Scientist: The binder covers a surface of loops, short helices and strands on a bacterial amidohydrolase-related domain-containing protein.

Target: MKTMGWLVLAVAAAVGAEPARAQPLPIFDAHIHYSQPDWDQLGPERVLAILKDANVRRALVSSTPDDGTLKLHEKAPTMIVPFLRPYRTQGDMASWPRDLGVAAYVEERLKRGIYKGIGEFHLGTADVEAPVVTRFAELAVQHGLFFEVHVDDVTVERLLTRYPRVRIIWAHAGMSASAATVGRLVDRFPNLWVELSLRSDVAPGGSLDGEWRALFLRHPDRFLVGTDTWVTSRWPSLPDGMREIQRWLAQLPRDVAEQIAHRNGERLFPAPSP

Starting minibinder: SLEELVDELIKFFKDVGLDDAAEILEEYKNGKITKEELMRKIKRLARKSKGNRYFFIMYAYQALRFELLLERRRR

Folding the sequences together gives this model.
């Protein structure tokens, strides 16, 4: 009686006394850049180690110039999902939609046969039908490529309407689009996925927002997480940013959290066959 | 850090030709305005902007806001 009582109390105390340690989820990070300013400060091995230490198993990478994506893909071809950013330099961000040299750059690089998408790119509503955008949409349909787009809600709706056969990842959920606006677009467009880097309003103060939570429960298969390493200082901050993402993922039902954390990205971009 | 991000944003804005946004960040870097004033000025500039200006300035605002959140978490 006393020996059994002590064993039961010791087992119960050990189980009840240990803090609940949520094992971090595997992550598909849908928003990574490794651009030219990073290369002198952070070698590819260091960058890949930062990702692995943050439990990132797969990473969607686009870079300015594209050579940064190639540097990582060559080192970790099963981990890296290469996207072709249409920027030869940072200056192309503002002018690319009407610059035929950018189209030539993209067409030449696509011959490598490795890319899963075109982007991340920035676009204003007036340029949705610009010649380079129309050409990219043709290439995306021809080669089965996604777009990853940094655009507002009006522009993403125009892209989805004009190019209905292109699958689109919407970076940052449009920077400032509300959960209600995101939900309306996701409801309407089955070819839209939403990436959530830099959206601190998903979990302000660390608590998952109720409207975002309701949206994730309604569409668990349409969201992706990302950390967005668009400047070099984002690399040392990545583990902290990932802890914030893991914190709000833990406030969702496990199946929903796993879909958003990694299964959605893995479904969209299956690992290559050996 | 916030200070590293501010330096990177100054370079970013100069590279894309948004010198007015770069000047606001330089005021902060030089101690002429507080963090709170920086955030107000950048947000106000974004609200007065259209097209690519709006996107680049609003992107910087969101990145700064997120970095401030991370700094709070480290304390």
């Amino acid at each position: 009686m006393k020996t059994m009582g002590w064993l039961v109390l010791a087992v119960a105390a050990a189980v009840g006394a240990e803090p609940a340690r949520a094992q971090p989820l595997p992550i598909f990070d849908a928003h990574i850049h490794y651009s030219q300013p990073d290369w002198d400060q952070l070698g590819p091995e260091r960058v890949l180690a930062i990702l692995k230490d943050a439990n990132v198993r797969r990473a969607l990478v686009s870079s300015t110039p594209d050579d940064g994506t190639l540097k990582l893909h060559e080192k970790a071809p099963t981990m890296i999902v290469p996207f072709l950013r249409p920027y030869r330099t940072q200056g192309d961000m503002a002018s690319w939609p009407r610059d035929l040299g950018v189209a030539a750059y993209v067409e030449e690089r696509l011959k490598r046969g490795i890319y899963k998408g075109i982007g991340e790119f920035h676009l204003g509503t007036a340029d949705v039908e610009a010649p380079v955008v129309t050409r990219f949409a043709e290439l995306a349909v021809q080669h089965g490529l996604f777009f990853e787009v940094h655009v507002d809600d009006v522009t993403v709706e125009r892209l989805l309407t004009r190019y209905p056969r292109v699958r689109i990842i919407w970076a940052h959920a449009g920077m400032s689009a509300s959960a209600a606006t995101v939900g309306r677009l996701v409801d309407r467009f089955p070819n839209l996925w939403v990436e959530l880097s830099l959206r601190s309003d998903v979990a302000p103060g660390g608590s998952l927002d109720g409207e975002w939570r309701a949206l994730f429960l309604r569409h668990p298969d349409r969201f992706l997480v990302g950390t967005d390493t668009w400047v070099t200082s984002r690399w040392p901050s990545l583990p902290d940013g990932m802890r914030e993402i893991q914190r709000w993922l833990a406030q969702l039902p496990r199946d929903v959290a796993e879909q958003i954390a990694h299964r959605n990205g893995e479904r969209l971009f299956p690992a290559p066959s050996p | 850090s916030l200070e590293e991000l501010v330096d990177e944003l100054i370079k970013f804005f100069k590279d894309v030709g948004l010198d007015d946004a770069a000047e606001i960040l330089e005021e902060y870097k030089n101690g002429k305005i507080t963090k709170e004033e920086l955030m107000r000025k950048i947000k106000r500039l974004a609200r007065k902007s259209k097209g690519n200006r709006y996107f680049f300035i609003m992107y910087a605002y969101q990145a700064l806001r997120f970095e401030l959140l991370l700094e709070r978490r480290r304390r």

Colleague: Its fourth helix lies across the target's H122, M175, L198, W230 and D240, while its first reaches M93, W230 and S233. All structures and binding effects here are computed predictions, not measurements.

Scientist: With E8A, E67Q and R74Y in the binder, is the complex more or less stable?

Colleague: About equally stable in the prediction, so the parent sequence stays. A8 loses hydrogen bonding to target S233, which binder E4 picks up. Y74 trades a salt bridge with target D240 for a hydrogen bond to E244, and Q67 remains peripheral. These exchanges may cancel.

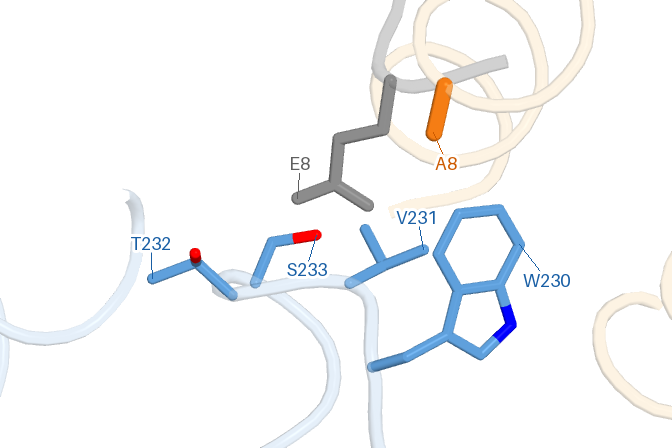
E8A beside target W230, V231 and S233, with the old side chain gray, the new orange and the target blue. Here and below, any dashes link polar atoms that lie close in one sampled model; the discussion ignores those that don't recur across predictions.

Scientist: Does F55L make the binder hold on more firmly?

Colleague: Yes, far more firmly, by prediction, and this becomes the parent sequence. On the fourth helix, F55 lies against target V151 and D152; L55 keeps V151 and meets H122 and H150. The smaller, branched side chain probably fits these strands better. Binder Y54 and M58 also gain contacts.

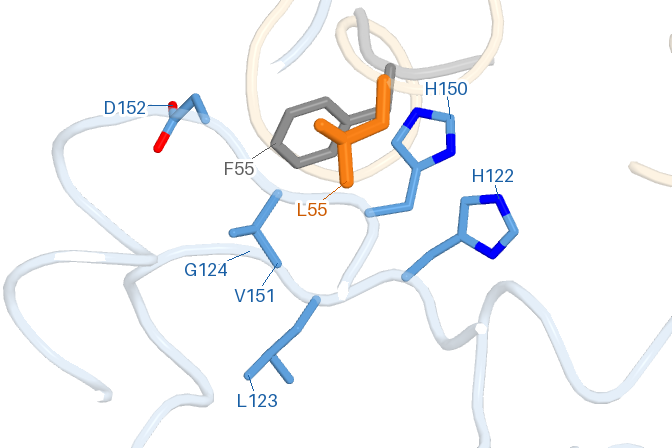
F55L among target H122, H150, V151 and D152.

Scientist: Do Q62Y, R65K and L69Y reduce binding?

Colleague: No, predicted binding increases, and all three are kept. Y62 loses a hydrogen bond to target M175 but rests against it and S176. K65 gives up bonds to target S200 and D201. Y69 keeps target E244, adds S200 and hydrogen-bonds to the A203 backbone. The tyrosines' broader reach may help, though no mutation is tested alone.

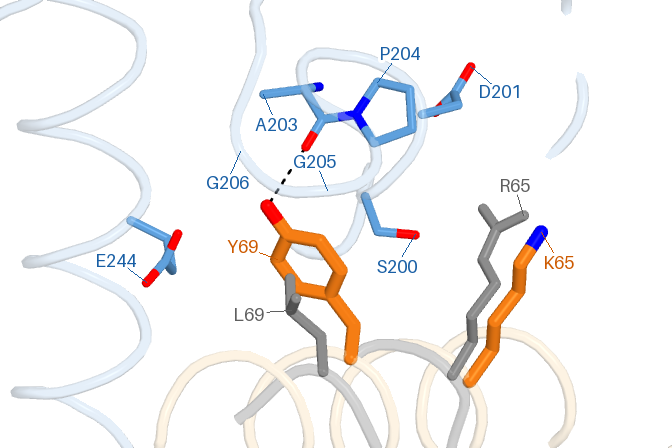
L69Y and R65K near target S200, D201, A203 and E244.

Scientist: Which way does affinity move with F66M?

Colleague: Downward in the prediction, so F66 stays. Methionine still touches target L198 and S200 but loses R234, as does binder E67. A flexible, uncharged chain may fill this spot less well than the ring.

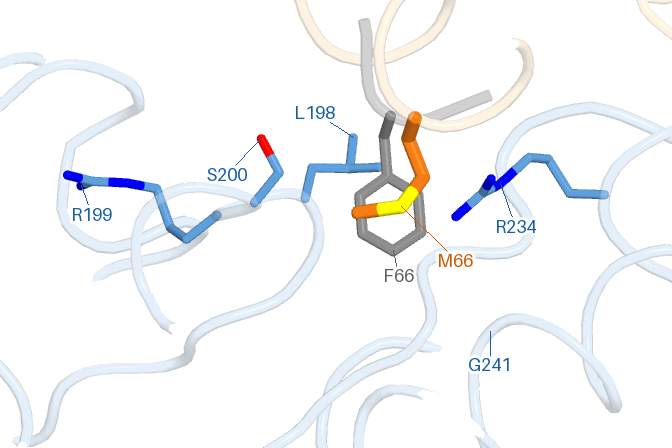
F66M beside target L198, S200 and R234.

Scientist: If Y59H and A63T go in, is the complex more or less stable?

Colleague: More stable, as modelled, and both join the parent sequence. H59 leaves target H172 and L198, keeps the hydrogen bond to D228 and adds one to W230. Where A63 only grazes target L198, T63 packs against W230 and hydrogen-bonds to it. Compact polar side chains seem to suit this area, though their contributions can't be separated.

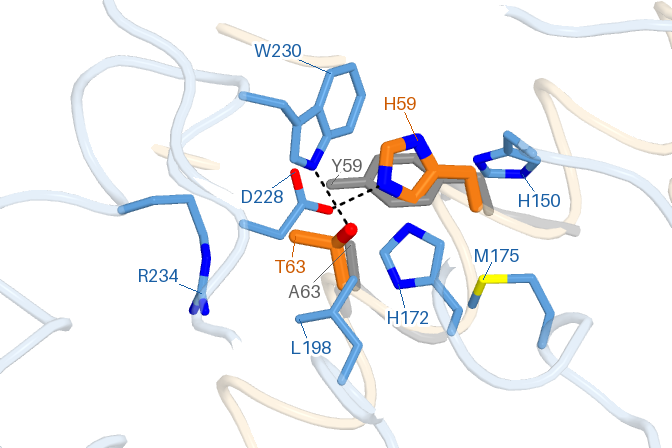
Y59H and A63T with target H150, M175, D228 and W230.

Scientist: Would E8R with F66I give a firmer hold?

Colleague: No, a weaker one is predicted, and neither is kept. R8, on the first helix, abandons target S233 for P37 and W230. I66 keeps target L198 but swaps S200 and G241 for R234. Either mutation could be responsible.

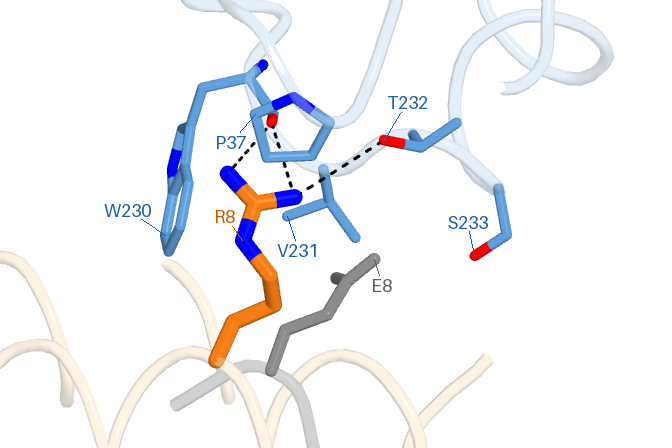
E8R near target P37, W230, T232 and S233.

Scientist: Does F56L reduce binding?

Colleague: No, predicted binding holds, and the parent sequence is unchanged. Leucine loses target A94 but still covers M93 and H122, suggesting that this hydrophobic contact needs no ring.

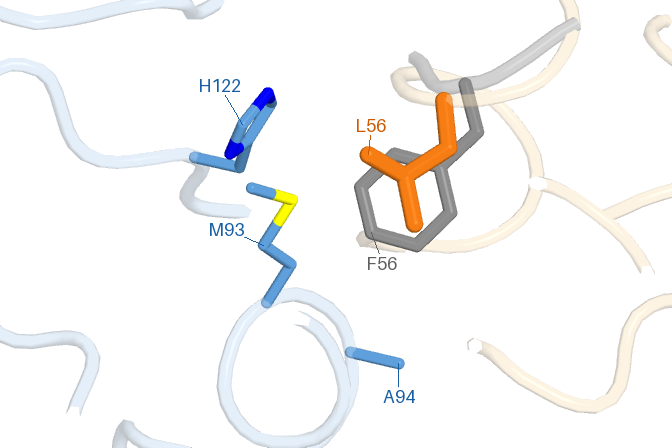
F56L against target M93, A94 and H122.

Scientist: Where does affinity go with E8H and F12L?

Colleague: Computed affinity falls, so both are dropped. H8 still bonds to the target's S233 backbone, but no longer to that side chain or the T232 backbone. L12 retains target W230 while losing Q90 and M93. Both thin the first helix's contacts, so the cause is unresolved.

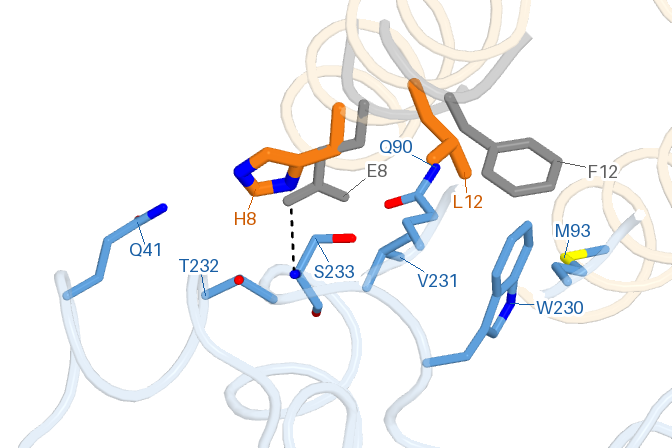
E8H and F12L near target Q90, M93, W230 and S233.

Scientist: Is the complex more or less stable with E4K and Y69W?

Colleague: About equally stable, by prediction, so neither carries forward. K4 makes closer contact with target S233. W69 covers target S200 and E244 as tyrosine does, with its hydrogen bond moving from the A203 backbone to that of P204. Either ring appears to serve.

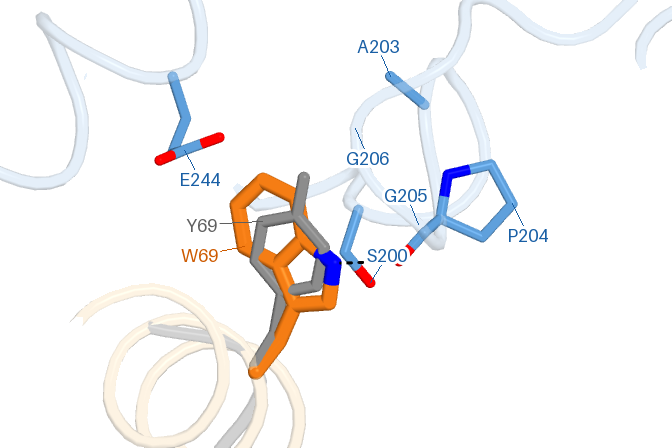
Y69W beside target S200, A203, P204 and E244.

Scientist: With F12W, would the binder grip more firmly?

Colleague: No, the expected grip is about as before, and F12 stays. Tryptophan keeps target M93 and W230 but loses Q90, so the extra bulk brings no apparent benefit.

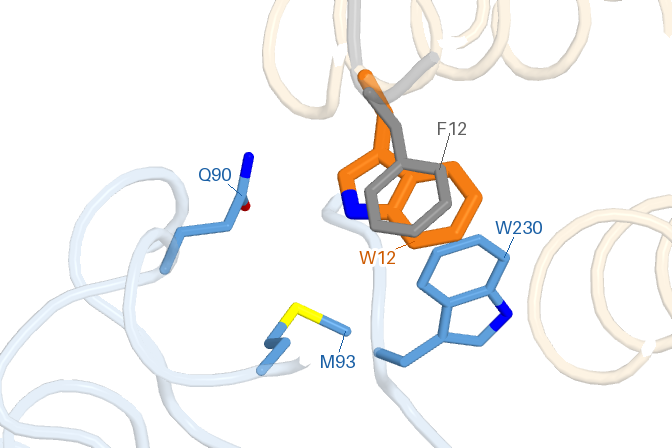
F12W with target Q90, M93 and W230.

Scientist: Does D15H weaken binding?

Colleague: No, modelled binding holds, and D15 remains. Histidine replaces a hydrogen bond to target Q90 with packing, while binder F12 loses touch with that residue. It looks like an even trade.

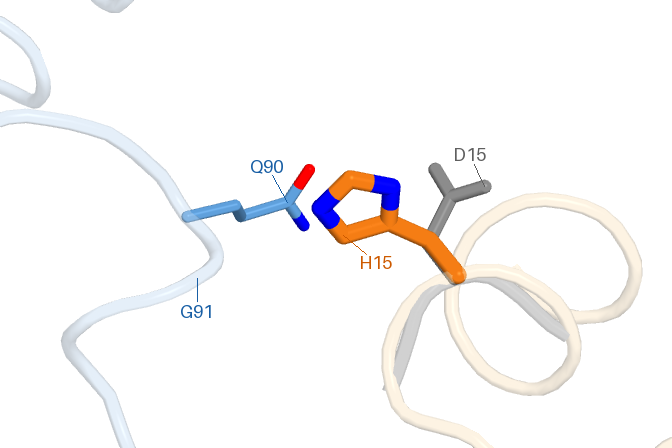
D15H next to target Q90 and G91.

Scientist: In which direction do K50D and F66E move affinity?

Colleague: Neither; predicted affinity stays put, as does the parent sequence. Binder position 50, in a loop, makes no lasting contact either way. E66 keeps target L198, loses S200 and G241, and forms a salt bridge with R234. That pairing may compensate for the ring in a way methionine cannot.

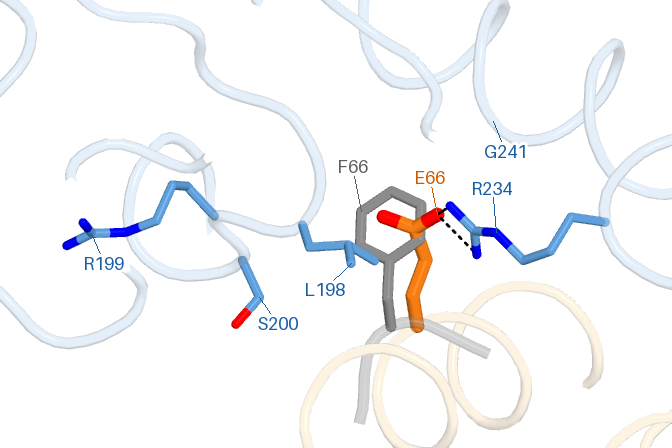
F66E among target L198, S200, R234 and G241.

Scientist: Does a variant with E4D and Y54T form a more or less stable complex?

Colleague: Its predicted stability is about the same, and it isn't adopted. Either acid only brushes target S233, and T54 loses a marginal contact with target S176, so little changes at the interface.

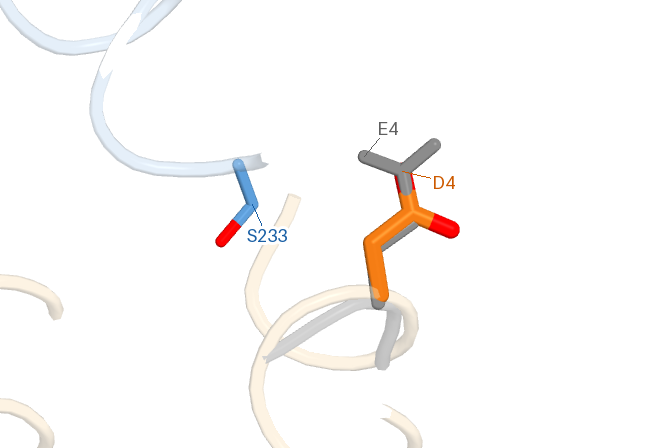
E4D near target S233.

Scientist: Would E8D and N52V tighten the hold?

Colleague: No, the computed hold is about as firm, and the parent sequence stands. The shorter D8 loses target T232 but preserves hydrogen bonds to the S233 backbone and side chain. V52 exchanges a backbone hydrogen bond with target A94 for added packing against H122 and L123.

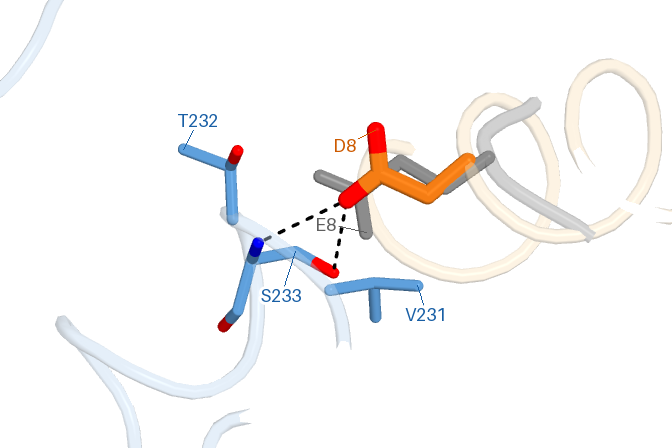
E8D beside target V231, T232 and S233.

Scientist: Which variant is best overall?

Colleague: The one carrying F55L, Y59H, Q62Y, A63T, R65K and L69Y. It is predicted to bind far better than the start, with a confidently modelled interface.

Its sequence: SLEELVDELIKFFKDVGLDDAAEILEEYKNGKITKEELMRKIKRLARKSKGNRYLFIMHAYYTLKFELYLERRRR

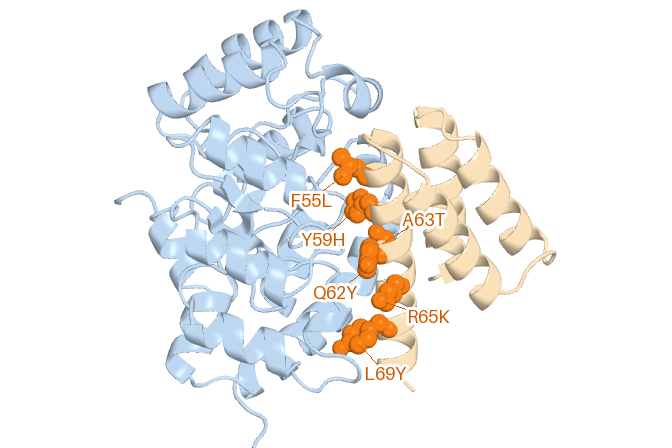
The final complex, with the target pale blue, the binder pale orange and side chains that differ from the start as orange spheres.

Scientist: What does this target want from a binder?

Colleague: Most clearly, the predictions favor leucine at binder position 55, against target H122, H150 and V151. They also favor H59 with T63, hydrogen-bonding around target D228 and W230, and the combination of Y62, K65 and Y69, whose rings cover target M175, S200 and E244.

On the first helix, they favor an acid at position 8 bonding to target S233, although a variant with alanine holds up, and an aromatic at 12 spanning target M93 and W230. Binder position 56 accepts phenylalanine or leucine, while 66 suits phenylalanine, or apparently glutamate paired with target R234. Binder positions 4, 15, 50, 52 and 54 tolerate the mutations tried. The predictions argue against methionine at 66, E8R with F66I, and E8H with F12L.